The target was an HTH cro/C1-type domain-containing protein from Actinomycetes.

Target sequence: MTGEEPTRSALADRIDALFEIVRRPDRQQYSHEEVARACREATGETFSATYLWQLRTGRRDNPTKRHLEALARFFQVPPAYFFDDEQGTEIARELELLGALRDAGVRDAALRAVNLSPEGLGRIRDVIEAIARREARAAAEAEAEAEAEAEAEKGAGRRPDRR

Starting minibinder sequence: MSISKKEKKKYRKEFRKLFGKFVKALIKLAEAAESGDEDKLKKALADFFSAAQELLEFAEKSGDEDLIIQAKFLIRNAIL

All complexes were modeled, and the binding outcomes drawn from them are predictions rather than measurements.

## L to Q at position 80

The binder's terminal residue, L80, hydrogen-bonded through the backbone to target R107. Mutating it to Q left predicted affinity about the same, and the starting design was retained. Q80 only grazed target R23, R24 and R107, which suggested that the terminal hydrogen bond was dispensable.

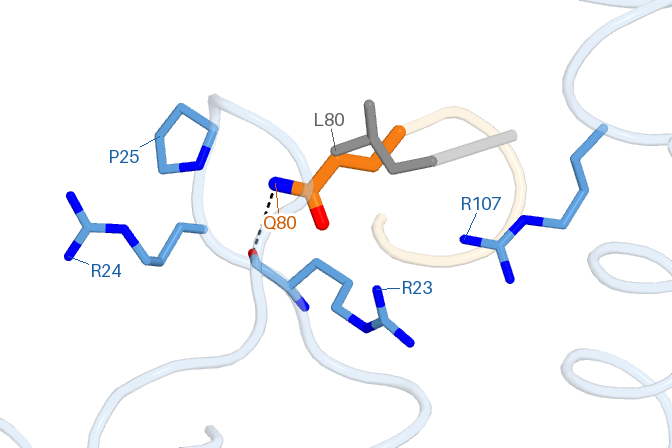
L to Q at position 80, with the old side chain in gray, the new one in orange, and target R23, R24, P25 and R107 in blue. Throughout, dashed lines are the polar contacts of just the one model drawn; only those that persist from model to model count as bonds in the text.

## K to D at position 72

K72, in the binder's third helix, rested against target I131. Reversing its charge with D was predicted to improve binding, and this mutant became the best design so far. D72 kept the I131 contact and formed a salt bridge with target R134, despite lying near the like-charged E135. Binder R76 also gained a salt bridge to E135, so better charge pairing along this target helix probably contributed.

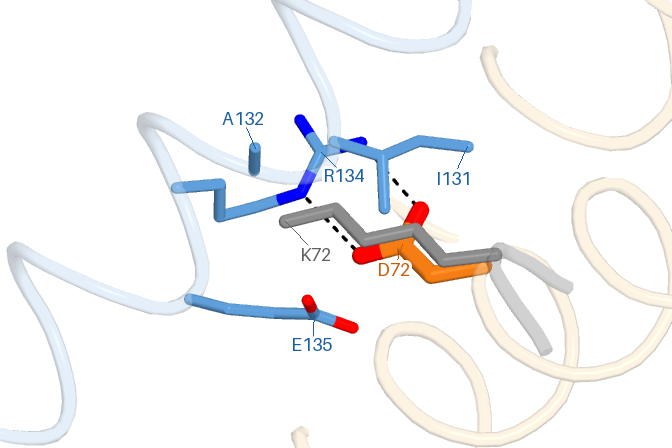
K to D at position 72, beside target I131, R134 and E135.

## I to N at position 69

Binder I69, also in the third helix, lay against target V77 and P78. With N in its place, predicted affinity fell sharply, and the mutation was discarded. The mutant could not be placed on the target with confidence. A polar amide was presumably a poor partner for these nonpolar residues.

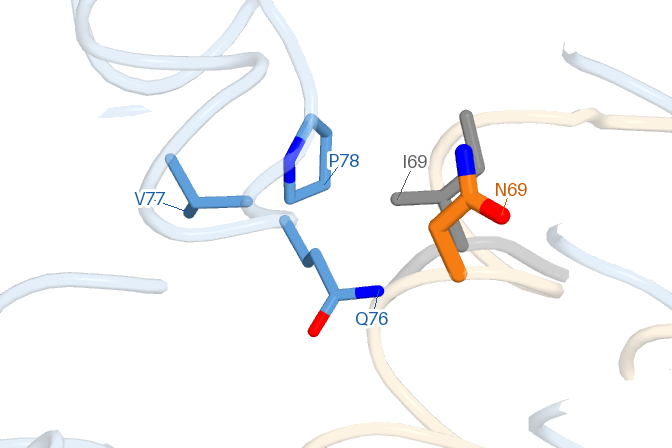
I to N at position 69, overlaid on the earlier design's pose, with target Q76, V77 and P78.

## K to E at position 42

K42, in the binder's second helix, had no consistent contact with the target. Mutation to E was predicted to be advantageous and was carried forward alongside D72. E42 had no stable target partner either, although binder L74 gained contact with target L98. The contacts did not clearly explain the improvement.

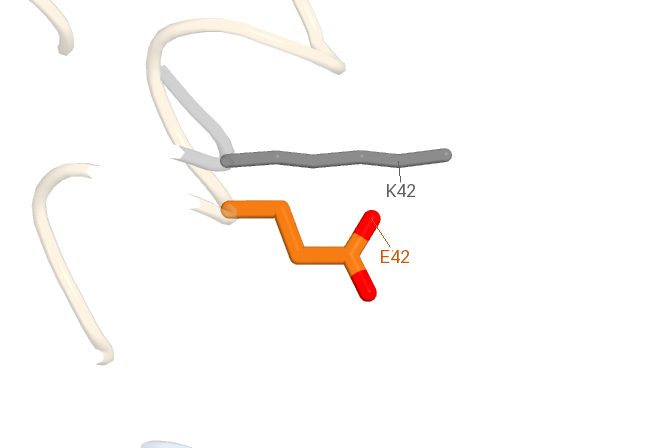
K to E at position 42, with no target residue near enough to be shown.

## R to K at position 76

Binder R76, in the third helix, formed a hydrogen bond with target Q76 and a salt bridge with target E135. Replacement by K was predicted to be tolerated, without a gain, so R was kept. K76 preserved both interactions and also touched target I131. Either long, positively charged side chain appeared able to fill this role.

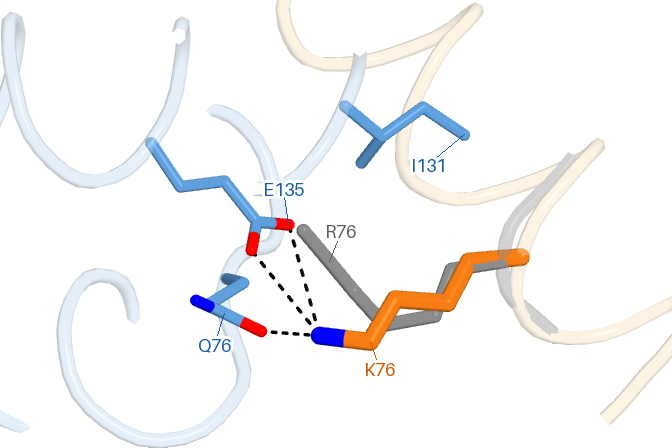
R to K at position 76, near target Q76, I131 and E135.

## L to G at position 74

L74, in the binder's third helix, contacted target E94 and L98. Removing its side chain by mutation to G was predicted to impair binding severely, and the mutant was dropped. No reliable binding pose emerged. Glycine offers no side-chain packing and tends to destabilize helices, and either effect could have been responsible.

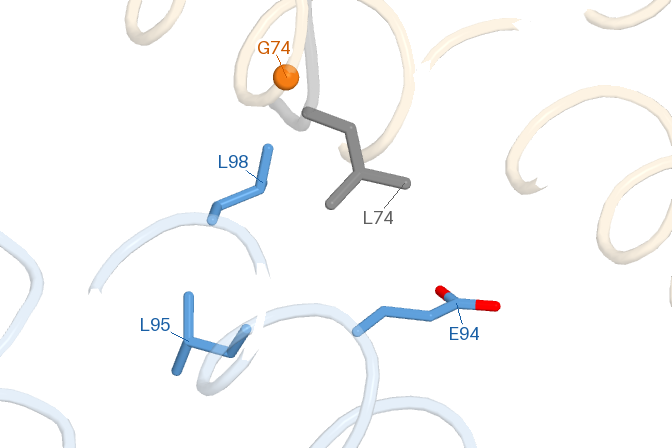
L to G at position 74, with target E94, L95 and L98.

## D to V at position 72

In the best design so far, D72 touched target I131 and paired with R134 while sitting close to E135. Mutation to V made little difference to predicted affinity, and D stayed. V72 contacted target I128 instead. Nonpolar packing and relief from repulsion by E135 may have offset the lost salt bridge. The earlier gain at this position may therefore have owed something to removing lysine near target R134.

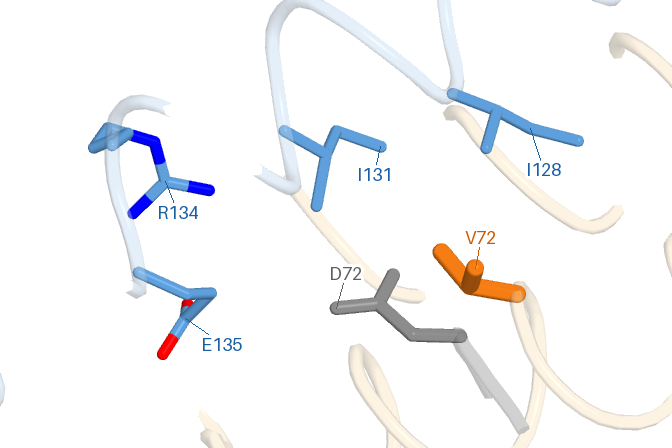
D to V at position 72, among target I128, I131, R134 and E135.

## A to V at position 33

A33, in the binder's first helix, sat against target A113. Enlarging it to V was predicted to impair binding, and the mutation was not adopted. V33 still touched A113 but found no additional partner. The site may leave little room for a branched side chain, and valine also favors helices less than alanine does.

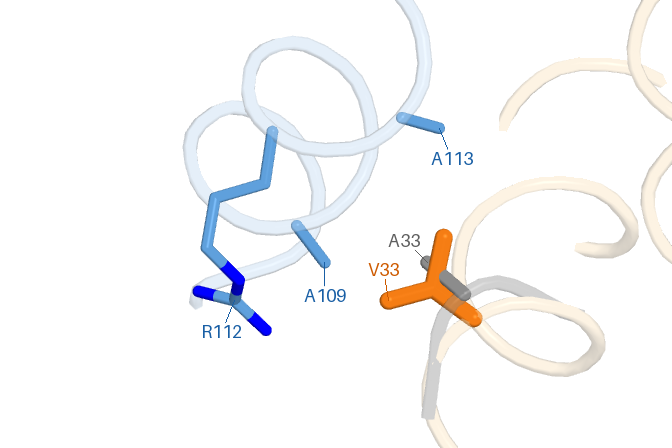
A to V at position 33, next to target A109, R112 and A113.

## I to E at position 79

Binder I79, at the end of the third helix, contacted target I124. Mutation to E was predicted to be highly damaging and was rejected. E79 formed a salt bridge with target R107, but the I124 contact disappeared, as did the backbone hydrogen bond between binder L80 and R107. The new charge pair apparently could not make up for the loss of hydrophobic packing.

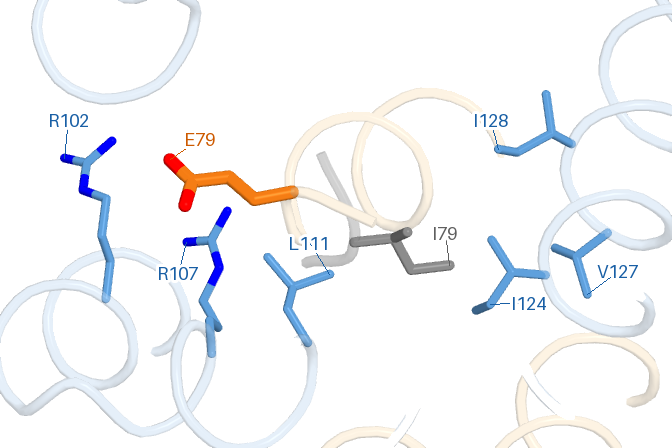
I to E at position 79, with target residues including R107, L111, I124 and I128.

## Q to W at position 70

Q70, in the binder's third helix, touched target P78 and I91 and hydrogen-bonded to E94. The W mutant was predicted to bind about as well as the best design so far and did not replace it. W70 retained these interactions and extended its packing to target E94 and L95. Binder F19, L74 and N77 lost some contacts, however, which may have canceled the benefit of the larger ring.

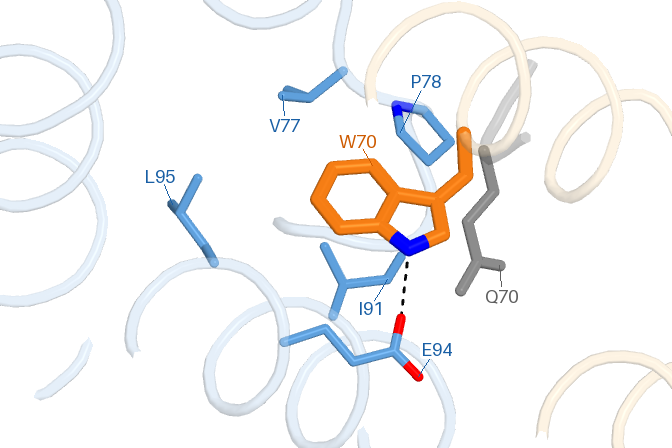
Q to W at position 70, surrounded by target P78, I91, E94 and L95.

## F to Y at position 73

Binder F73 projected from the third helix into a hydrophobic cluster of target L18, V22, V77 and L95. On mutation to Y, predicted affinity fell steeply, so F was retained. Y73 still reached V22 and L95 and now touched target Q76, but it lost L18 and V77. The added hydroxyl probably fitted poorly in this nonpolar pocket and displaced the ring.

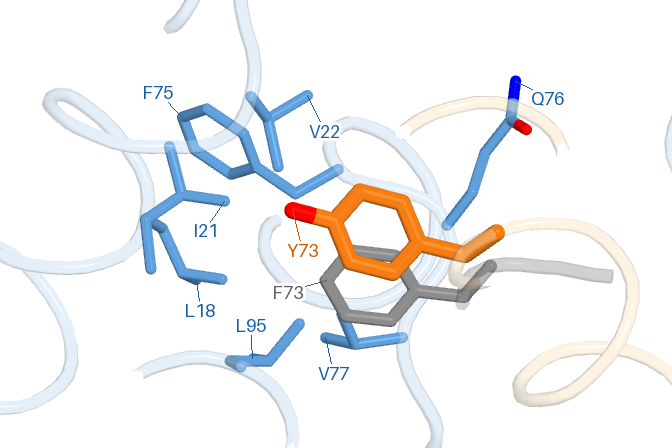
F to Y at position 73, with target L18, V22, Q76, V77 and L95.

## F to Y at position 19

F19, in the binder's first helix, lay along target E94 and L98. Changing it to Y was predicted to impair binding greatly, and the mutant was set aside. Its position on the target was too uncertain for contacts to be assigned. One possible explanation was the cost of burying a hydroxyl without a suitable hydrogen-bond partner.

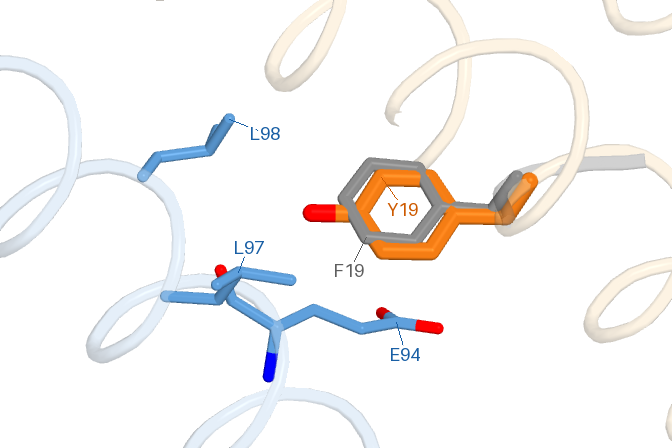
F to Y at position 19, superimposed on the earlier design's pose, with target E94, L97 and L98.

## L to E at position 26

Binder L26, further along the first helix, touched target V106. Introducing E caused a large fall in predicted affinity, and L remained. Modeling yielded no dependable arrangement of the complex. Because the neighboring target surface was largely hydrophobic, a carboxylate there would probably have been stripped of water with little compensation.

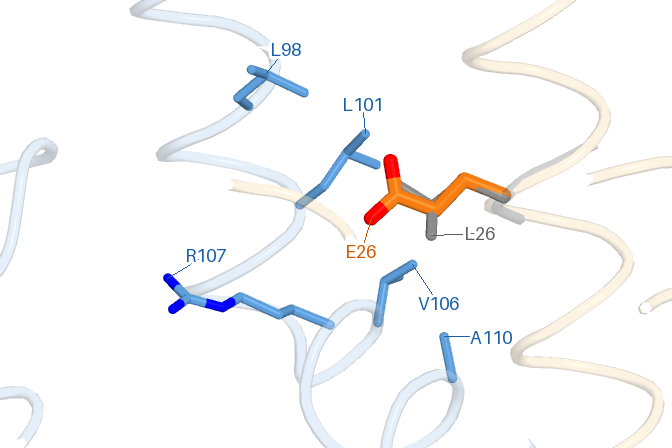
L to E at position 26, placed on the earlier design's pose, with target L98, L101, V106 and A110.

## V to S at position 23

V23, in the binder's first helix, rested on target L97. Mutation to S was predicted to be damaging and was not kept. S23 made only marginal contact with L97, and binder R76 and N77 lost interactions with target Q76 and V22, respectively. Serine was probably too small and polar to cover the target leucine.

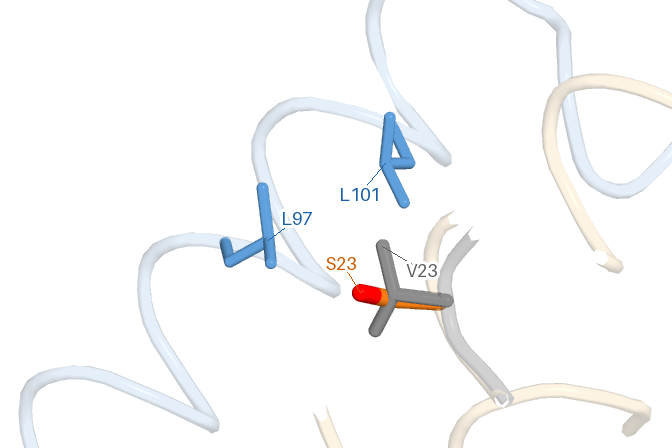
V to S at position 23, beside target L97 and L101.

## L to T at position 74

Binder L74, which touched target E94 and L98, was next mutated to T. The change was predicted to be neutral, leaving the best design so far in place. T74 kept the L98 contact, while E94 gained a salt bridge with binder R12. Together with the glycine mutant, this suggested that the position needed a side chain, but that a smaller, partly polar one could suffice.

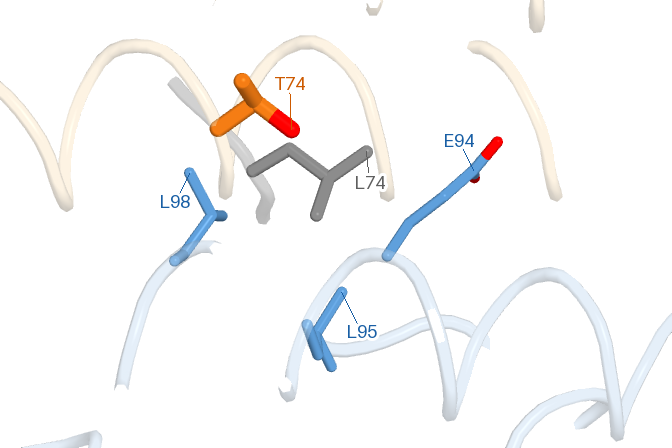
L to T at position 74, near target E94, L95 and L98.

## D to K at position 66

D66, early in the binder's third helix, lightly brushed target P78, P79, A80 and Q87. Predicted affinity fell when it was changed to K, and the mutation was discarded. K66 formed a salt bridge with target D84 and contacted Q87, but binder I69 lost target V77 and binder R76 lost its hydrogen bond to target Q76. The new pairing may have shifted the helix at the expense of more useful interactions.

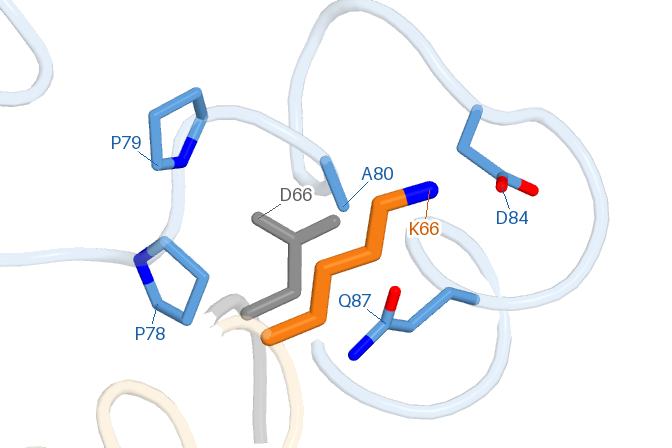
D to K at position 66, with target P78, A80, D84 and Q87.

## I to F at position 68

Binder I68, in the third helix, leaned against target R134. Substituting F was predicted to impair binding, so I was retained. F68 scarcely reached R134, and the salt bridges from binder D72 to R134 and from binder R76 to target E135 were lost. The bulky ring probably disturbed this charged part of the interface.

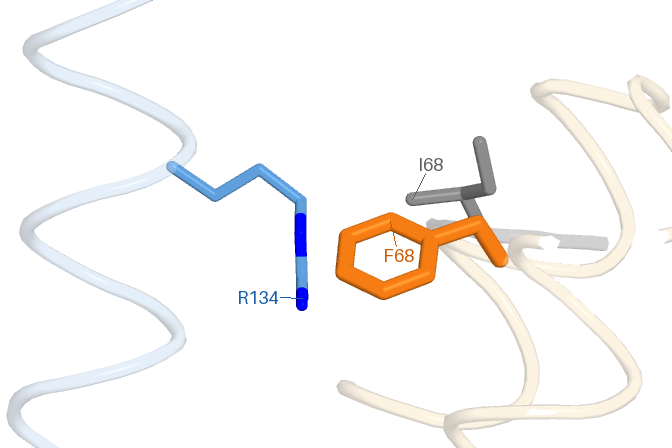
I to F at position 68, next to target R134.

## Q to R at position 70

Binder Q70, which contacted target P78 and I91 and hydrogen-bonded to E94, was this time mutated to R. Predicted affinity rose, and the mutation was carried forward. R70 maintained the packing against P78 and I91 and formed salt bridges with target E90 and E94. Its long side chain appeared to suit the nonpolar surface while supplying a positive charge that neither glutamine nor tryptophan offered.

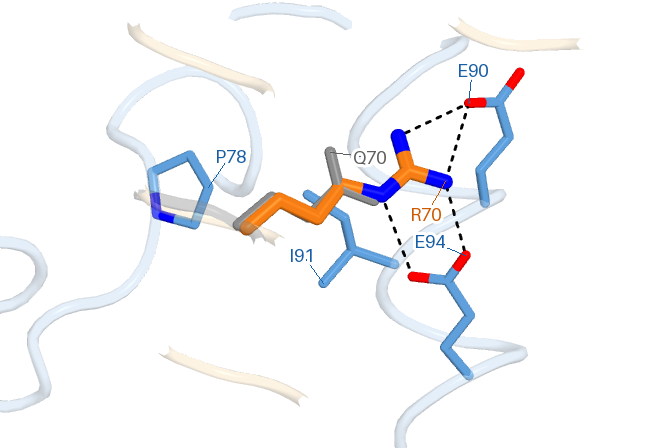
Q to R at position 70, among target P78, E90, I91 and E94.

## Final design and target preferences

The best design overall combined K to E at position 42, Q to R at position 70 and K to D at position 72. It was predicted to bind far better than the starting design, and its interface was modeled with confidence.

Final sequence: MSISKKEKKKYRKEFRKLFGKFVKALIKLAEAAESGDEDKLEKALADFFSAAQELLEFAEKSGDEDLIIRADFLIRNAIL

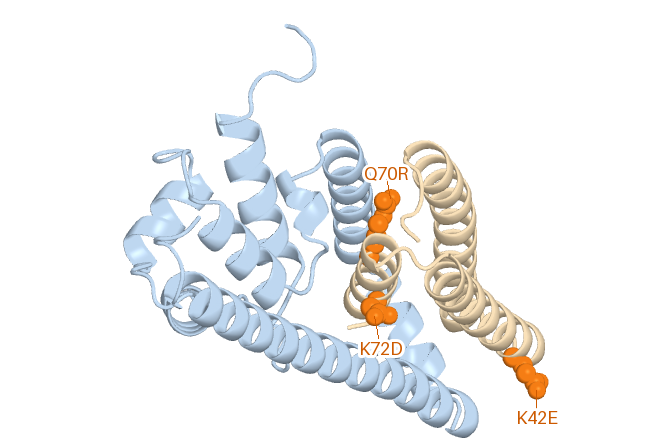
The final complex, with the target in pale blue, the binder in pale orange and the mutated side chains as orange spheres.

The predictions favored an interface carried by hydrophobic binder residues: F19, V23 and L26 on the first helix, and I69, F73 and I79 on the third. Fit appeared to matter too, with alanine preferred to valine at position 33 and isoleucine to phenylalanine at 68. Position 74 accepted leucine or threonine.

Around this core, the predictions favored arginine at binder position 70, facing target E90 and E94, and arginine or lysine at 76, facing target E135. Aspartate or valine was preferred to lysine at 72, and acidic residues were preferred to lysine at 42 and 66.

The changes to avoid, on these predictions, were polar or charged residues in the hydrophobic core, even tyrosine in place of F19 or F73, and glycine at 74. New salt bridges from positions 66 and 79, which came at the cost of existing contacts, were also disfavored.